The starting design is an antibody Fv that sits across both ends of its target, the UPF0145 protein SAMN05878443_0953 from Carnobacterium. Every structure and outcome here is a computational prediction, with no experimental confirmation.

Target: MIVTTTESIENFGISSYEGIVFGEVISGINLVKDNDAGLLNKIDERYQKYENILSDSRGVVLEEMKLKAAELGADAIVGVKMDYETLGSDNGMIIVTCSGTAVKVKTFM

Starting design: VH: EVQLVESGGGLVKPGGSLKLSCTASGFTFDEYDMSWVRQTPEKRLEWVAFIEDDGSNKYYPDTVKGRFTISRDNAENTLYLQMSSLKSEDTAIYYCARHESPFIEYWGLGTTLTVSS VL: DIQMTQSPSSLSASLGGRVTITCKASQDVIEALAWYQHKPGKGPRLLIHYADTLQPGIPSRFSGSGSGRDYSFSISNLEPEDVATYYCLQVYNGLSFGAGTKLELK

Numbering is sequential along each chain. Binder residues are marked VH or VL, and unmarked residues are the target's.

At the target's C-terminal end, VH Trp47, VH Phe50, VH Tyr59 and VL Leu95 gather around Phe108, while VH Glu52 forms a salt bridge with Lys106. At the N-terminal end, VL Tyr50 lies against Met1 and Ile2. VH Pro102, VL Ala32 and VL Tyr92 meet Phe12.

## Mutant 1

VH Y59E replaces a ring resting on Phe108. VL E31M and VL G94L replace residues that only graze Met1 and Phe108, respectively. The variant shows better predicted binding and becomes the incumbent, the design that later mutants build on.

VL Leu94 now packs against Phe108, VH Glu59 keeps that contact, and VL Met31 stays peripheral. Hydrogen bonds rearrange too: VH Asn57 gains one to the Phe108 backbone, and VH Ser101 switches from the backbone of Val105 to that of Thr107. Extra cover for Phe108 may help, but no substitution is tested alone.

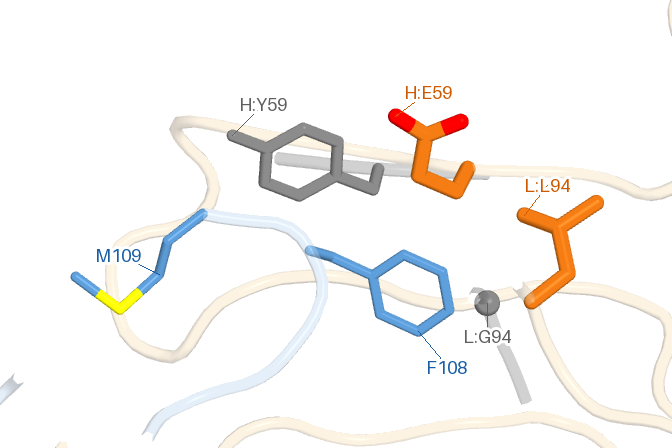
VH Y59E and VL G94L beside Phe108 and Met109, with old side chains gray, new ones orange and target residues blue. In every panel, a dashed line is a polar contact in that particular model; the text follows the consensus of the predictions, so the two can differ.

## Mutant 2

VH E52M and VL M31V alter residues now only brushing the target, while VL Y50V removes the ring on Met1, Ile2 and Asp75. This mutant is predicted to bind far less tightly than the incumbent. It yields no reliable pose, so lost N-terminal packing is only a possible cause.

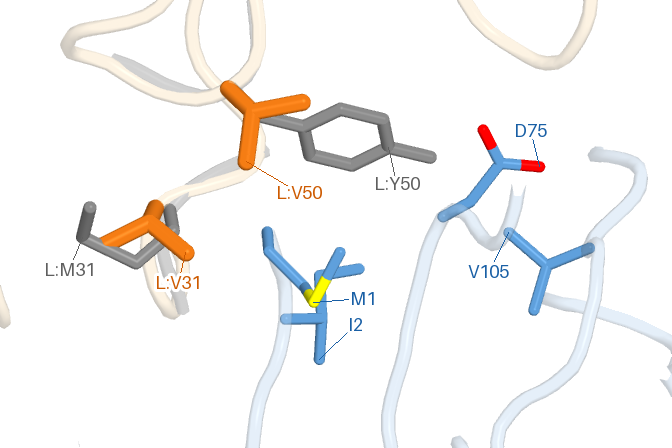
VL Y50V and VL M31V laid onto the earlier pose, near Met1, Ile2 and Asp75.

## Mutant 3

VL I30K and VL L94D put charges where aliphatic side chains touch Ile2 and Phe108. For this pair, the computed binding verdict is strongly unfavorable. The complex cannot be placed with confidence, though burying charge against two hydrophobic patches is plausibly costly.

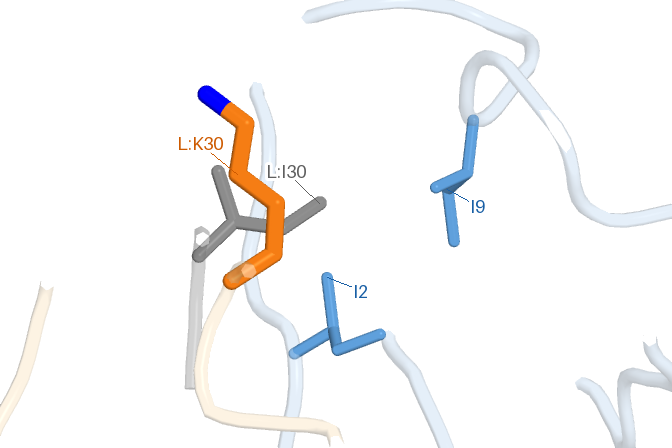
VL I30K near Ile2 and Ile9.

## Mutant 4

VH N57R replaces the asparagine bonded to the Phe108 backbone, and VL V91L enlarges a residue skimming Phe12 and Thr107. The variant shows poorer predicted binding.

VH Arg57 hydrogen-bonds to the backbones of Thr107 and Phe108 and lies against Phe108 and Met109, while VL Leu91 remains marginal. These richer contacts do not explain the decline.

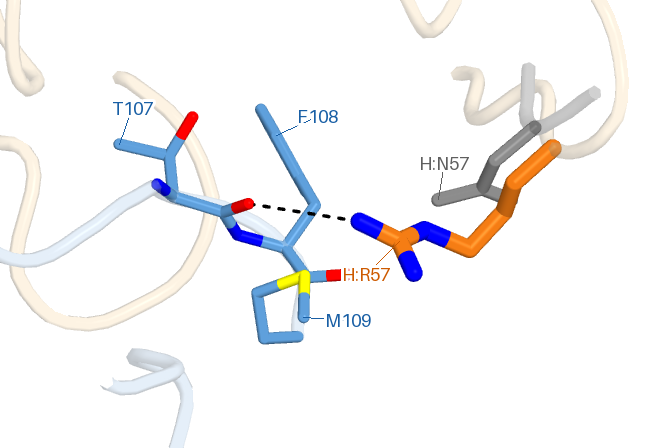
VH N57R beside Thr107, Phe108 and Met109.

## Mutant 5

VH P102L changes a contact with Phe12 and Thr107, and VL I30T one with Ile2. VL V91F and VL N93Y add rings at positions lightly touching Phe12 and Asn11. The mutant is expected to bind much more weakly than the incumbent. No dependable pose emerges, and crowding around Phe12 is one guess at why.

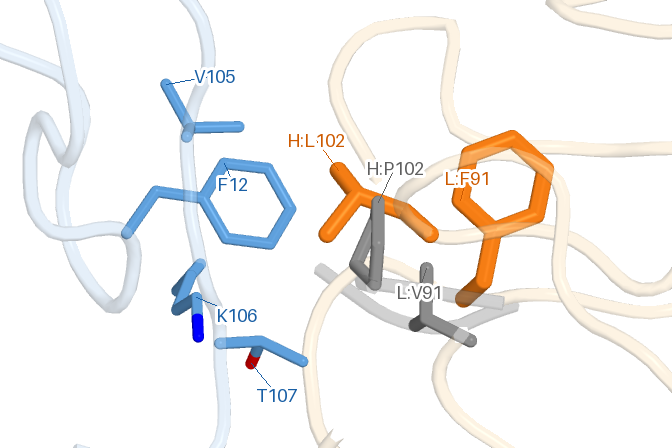
VH P102L and VL V91F with Phe12, Val105, Lys106 and Thr107.

## Mutant 6

VH N57F removes the hydrogen-bond partner of Phe108, VL N93L changes a faint contact with Asn11, and VL L94K replaces a leucine on Phe108. The predicted binding verdict is neutral, so the incumbent stays.

VH Phe57 packs against Phe108, VL Lys94 only grazes it, and VL Leu93 hardly engages Asn11. The new packing may offset what is lost.

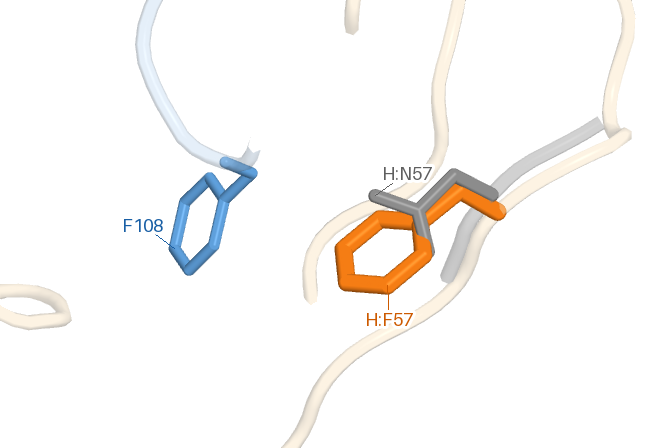
VH N57F beside Phe108.

## Mutant 7

VH D53Y removes a salt bridge to Lys106, and VH S101T alters the serine touching Lys106 and Thr107. VL Y92E and VL L94S replace side chains resting on Phe12 and Phe108. The variant shows poorer modelled binding.

VH Tyr53 has no stable contact and the other three make only glancing ones, although VH Pro102 picks up Val105 and Lys106. Loosening both phenylalanines while losing a charge pair probably accounts for the drop.

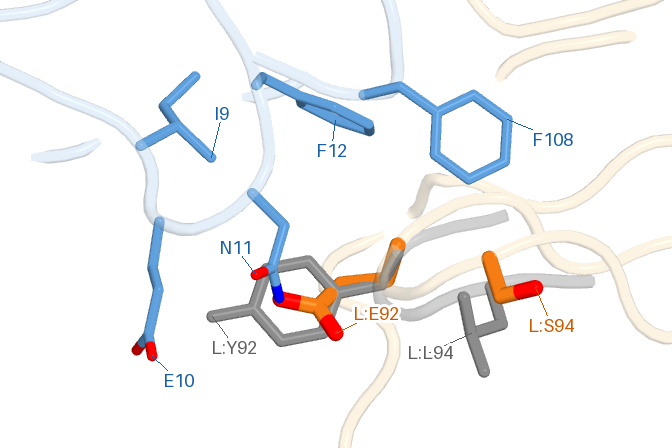
VL Y92E and VL L94S with Glu10, Asn11, Phe12 and Phe108.

## Mutant 8

VH D53P and VH S101A remove polar partners of Lys106 and Thr107, while VL I30L and VL Y92T reshape contacts with Ile2 and Phe12. Predicted binding falls far below the incumbent's. Without a trustworthy pose, the loss cannot be traced to any one site.

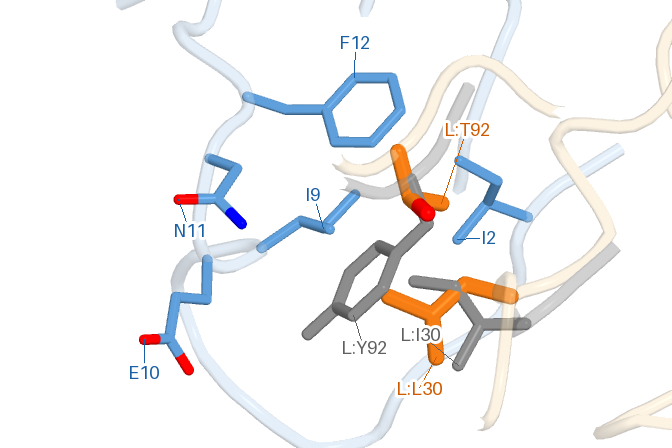
VL Y92T and VL I30L near Ile2, Asn11 and Phe12.

## Mutant 9

VH S101I and VL A32Y enlarge small residues lying against Lys106 and Phe12. VL Y50D puts an acid in place of the ring on Met1, Ile2 and Asp75. The computed binding verdict is strongly unfavorable, and the pose is uncertain. Steric crowding and repulsion from Asp75 are both candidates.

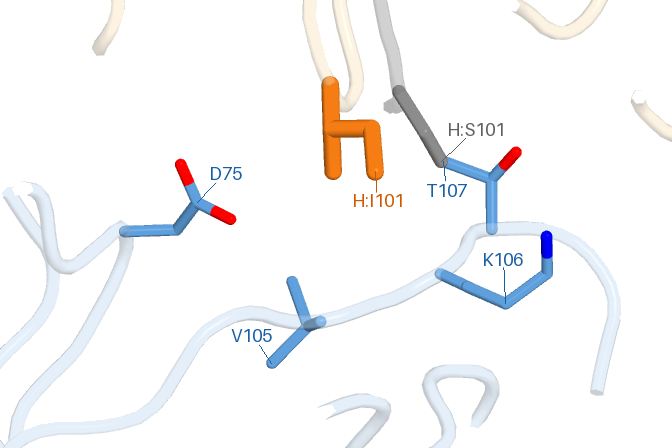
VH S101I with Asp75, Val105, Lys106 and Thr107.

## Mutant 10

VH F50Y adds a hydroxyl to a ring on Phe108. VH N57G and VH S101P remove side chains bonded to the backbones of Phe108 and Thr107, and VL I30E puts a charge by Ile2. The variant shows much poorer predicted binding. No convincing pose results, perhaps because the target's tail loses its polar anchors.

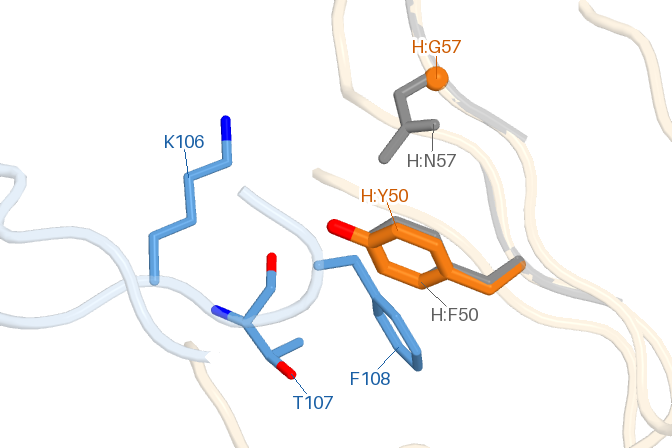
VH F50Y and VH N57G laid onto the earlier pose, near Lys106, Thr107 and Phe108.

## Mutant 11

VH F50Y, at the Phe108 contact, returns with only VH S101A, which removes the hydroxyl bonded to Thr107. This mutant is predicted to bind less tightly than the incumbent.

VH Tyr50 trades its packing on Phe108 for a hydrogen bond to the Thr107 backbone, and VH Ala101 retains only the Lys106 contact. VH Asn57 and VL Leu95 also lose their hold on Phe108, suggesting that the new bond does not pay for a disturbed pocket.

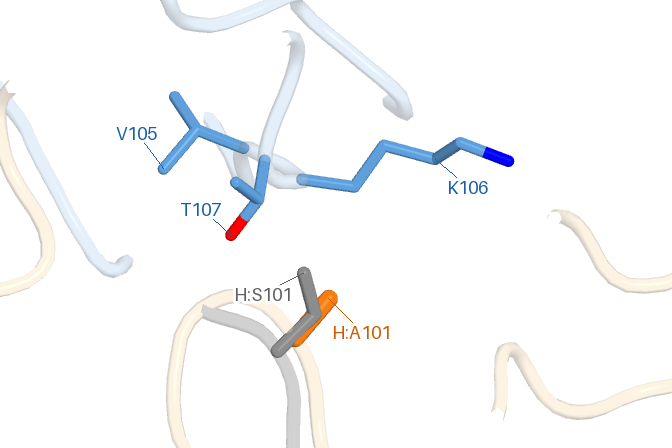
VH S101A beside Val105, Lys106 and Thr107.

## Mutant 12

VH F50L and VH N57Y change partners of Phe108, VL D52E lengthens an acid brushing Met1, and VL Y92L replaces the ring on Phe12. The modelled binding verdict is heavily unfavorable. There is no reliable pose to inspect, but leucine may be a poor stand-in for either aromatic.

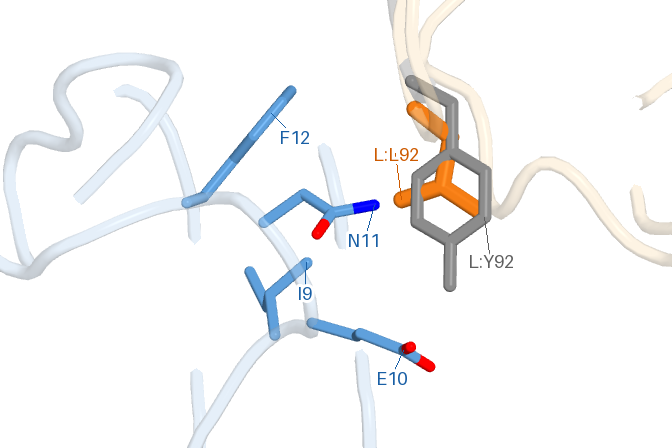
VL Y92L near Ile9, Glu10, Asn11 and Phe12.

## Mutant 13

VH D53N neutralizes the partner of Lys106, VH E59Y restores the original tyrosine by Phe108, and VL A32L enlarges the alanine on Phe12. The variant shows far poorer predicted binding and no settled pose. Both mutants that enlarge VL Ala32 fare badly, hinting at limited room, though neither isolates that change.

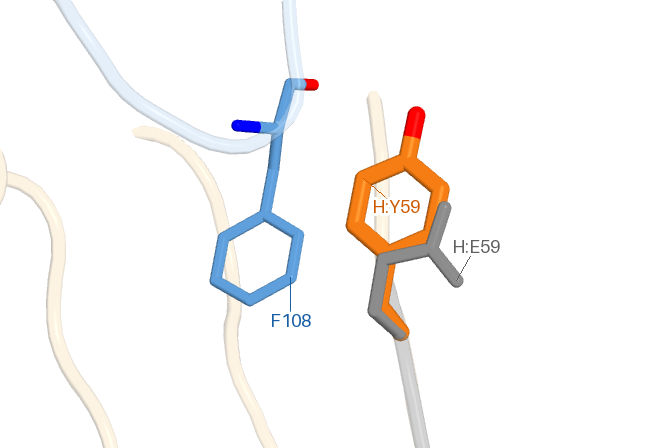
VH E59Y laid onto the earlier pose, beside Phe108.

## Mutant 14

VH P102I replaces the proline on Phe12 and Thr107, and VH I104L changes a residue with no lasting target contact. The mutant is predicted to bind more tightly than the incumbent, and both substitutions carry forward.

VH Ile102 spans Phe12, Val105, Lys106 and Thr107. VH Ser101 gives up Lys106 and Thr107 to hydrogen-bond with Asp75 and the Val105 backbone. The branched isoleucine probably fills this patch better, although VH Leu104, still off the interface, could help shape the loop.

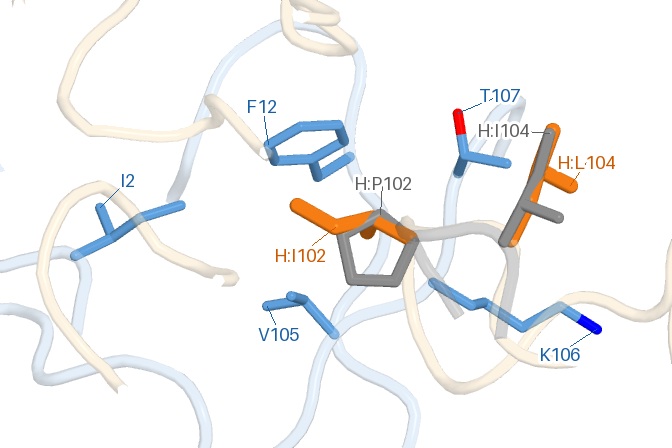
VH P102I and VH I104L with Phe12, Val105, Lys106 and Thr107.

## Mutant 15

VH I102W replaces that isoleucine. VL V91T alters a light contact with Phe12 and Thr107, while VL Y92H and VL L94F change the packing against Phe12 and Phe108. The predicted binding verdict is strongly unfavorable.

VH Trp102 keeps only Phe12, and VL His92 packs against Glu10 instead of Phe12. VL Phe94 still meets Phe108, and VL Thr91 stays marginal. Tryptophan may be too bulky for the isoleucine's niche, and losing the tyrosine may add to the cost.

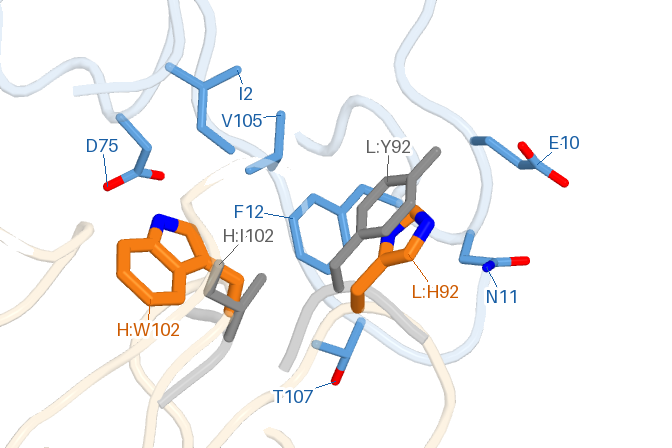
VH I102W and VL Y92H with Glu10, Phe12, Val105 and Thr107.

## Mutant 16

VH E52N removes an acid that pairs with Lys106 in the current incumbent. VL Y50T replaces the ring on Met1, Ile2 and Asp75, VL N93K alters a slight contact with Asn11, and VL L95Y enlarges a partner of Phe108. The variant shows better predicted binding and becomes the incumbent.

VL Thr50 keeps the tyrosine's packing partners and adds hydrogen bonds to the Met1 backbone, which VL Asp52 now bonds to as well. VL Tyr95 covers both Thr107 and Phe108. VH Asn52 disengages, and VL Lys93 stays peripheral. Elsewhere, VH Glu100 gains a salt bridge to Lys104, and VL Met31 takes over Ile2 from VL Ile30. A small polar residue may let the N-terminus settle closer, but the credit belongs to the set.

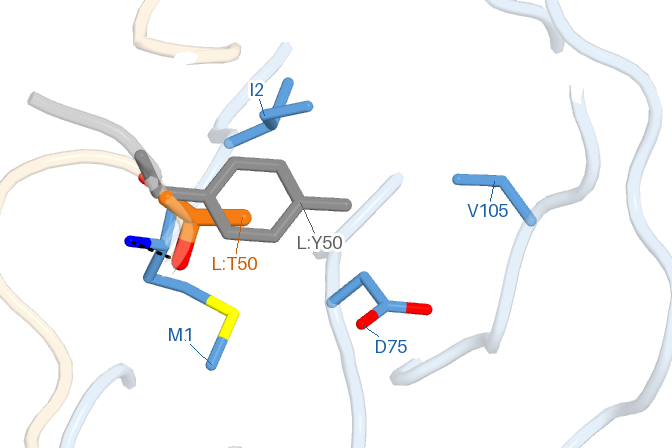
VL Y50T with Met1, Ile2, Asp75 and Val105.

## What the predictions favor

Mutant 16 is the best design overall and is predicted to bind far better than the start. It carries E52N, Y59E, P102I and I104L in VH, and E31M, Y50T, N93K, G94L and L95Y in VL.

Final design: VH: EVQLVESGGGLVKPGGSLKLSCTASGFTFDEYDMSWVRQTPEKRLEWVAFINDDGSNKEYPDTVKGRFTISRDNAENTLYLQMSSLKSEDTAIYYCARHESIFLEYWGLGTTLTVSS VL: DIQMTQSPSSLSASLGGRVTITCKASQDVIMALAWYQHKPGKGPRLLIHTADTLQPGIPSRFSGSGSGRDYSFSISNLEPEDVATYYCLQVYKLYSFGAGTKLELK

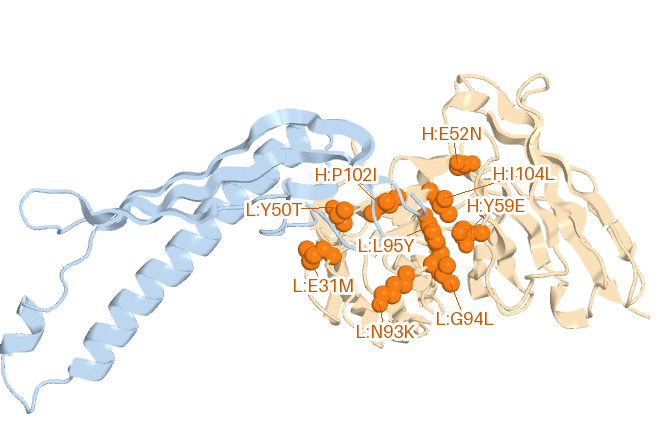
The final complex, with the target pale blue, the binder pale orange and side chains that differ from the start as orange spheres.

The predictions favor close packing around the target's Phe108 and Phe12. Phe108 sits in a mostly aromatic pocket of VH Trp47, VH Phe50 and VL Tyr95, completed by VL Leu94 and VH Glu59. Phe12 is best served by a branched aliphatic at VH 102, a tyrosine at VL 92 and a small residue at VL 32.

Around these anchors, short polar side chains suit the exposed backbone: VL Thr50, VL Asp52 and VL Thr53 at Met1, VH Ser101 at Val105, and VH Asn57 at Phe108. Acids meet the lysines, with VH Glu100 at Lys104 and VH Asp33 at Lys106, though the latter's partner varies between designs.

Because every mutant combines substitutions, the cautions are inferences. The predictions argue against bulk at VL 32, tryptophan at VH 102, charge at VL 30, and replacing VH Phe50, VH Ser101 or VL Tyr92.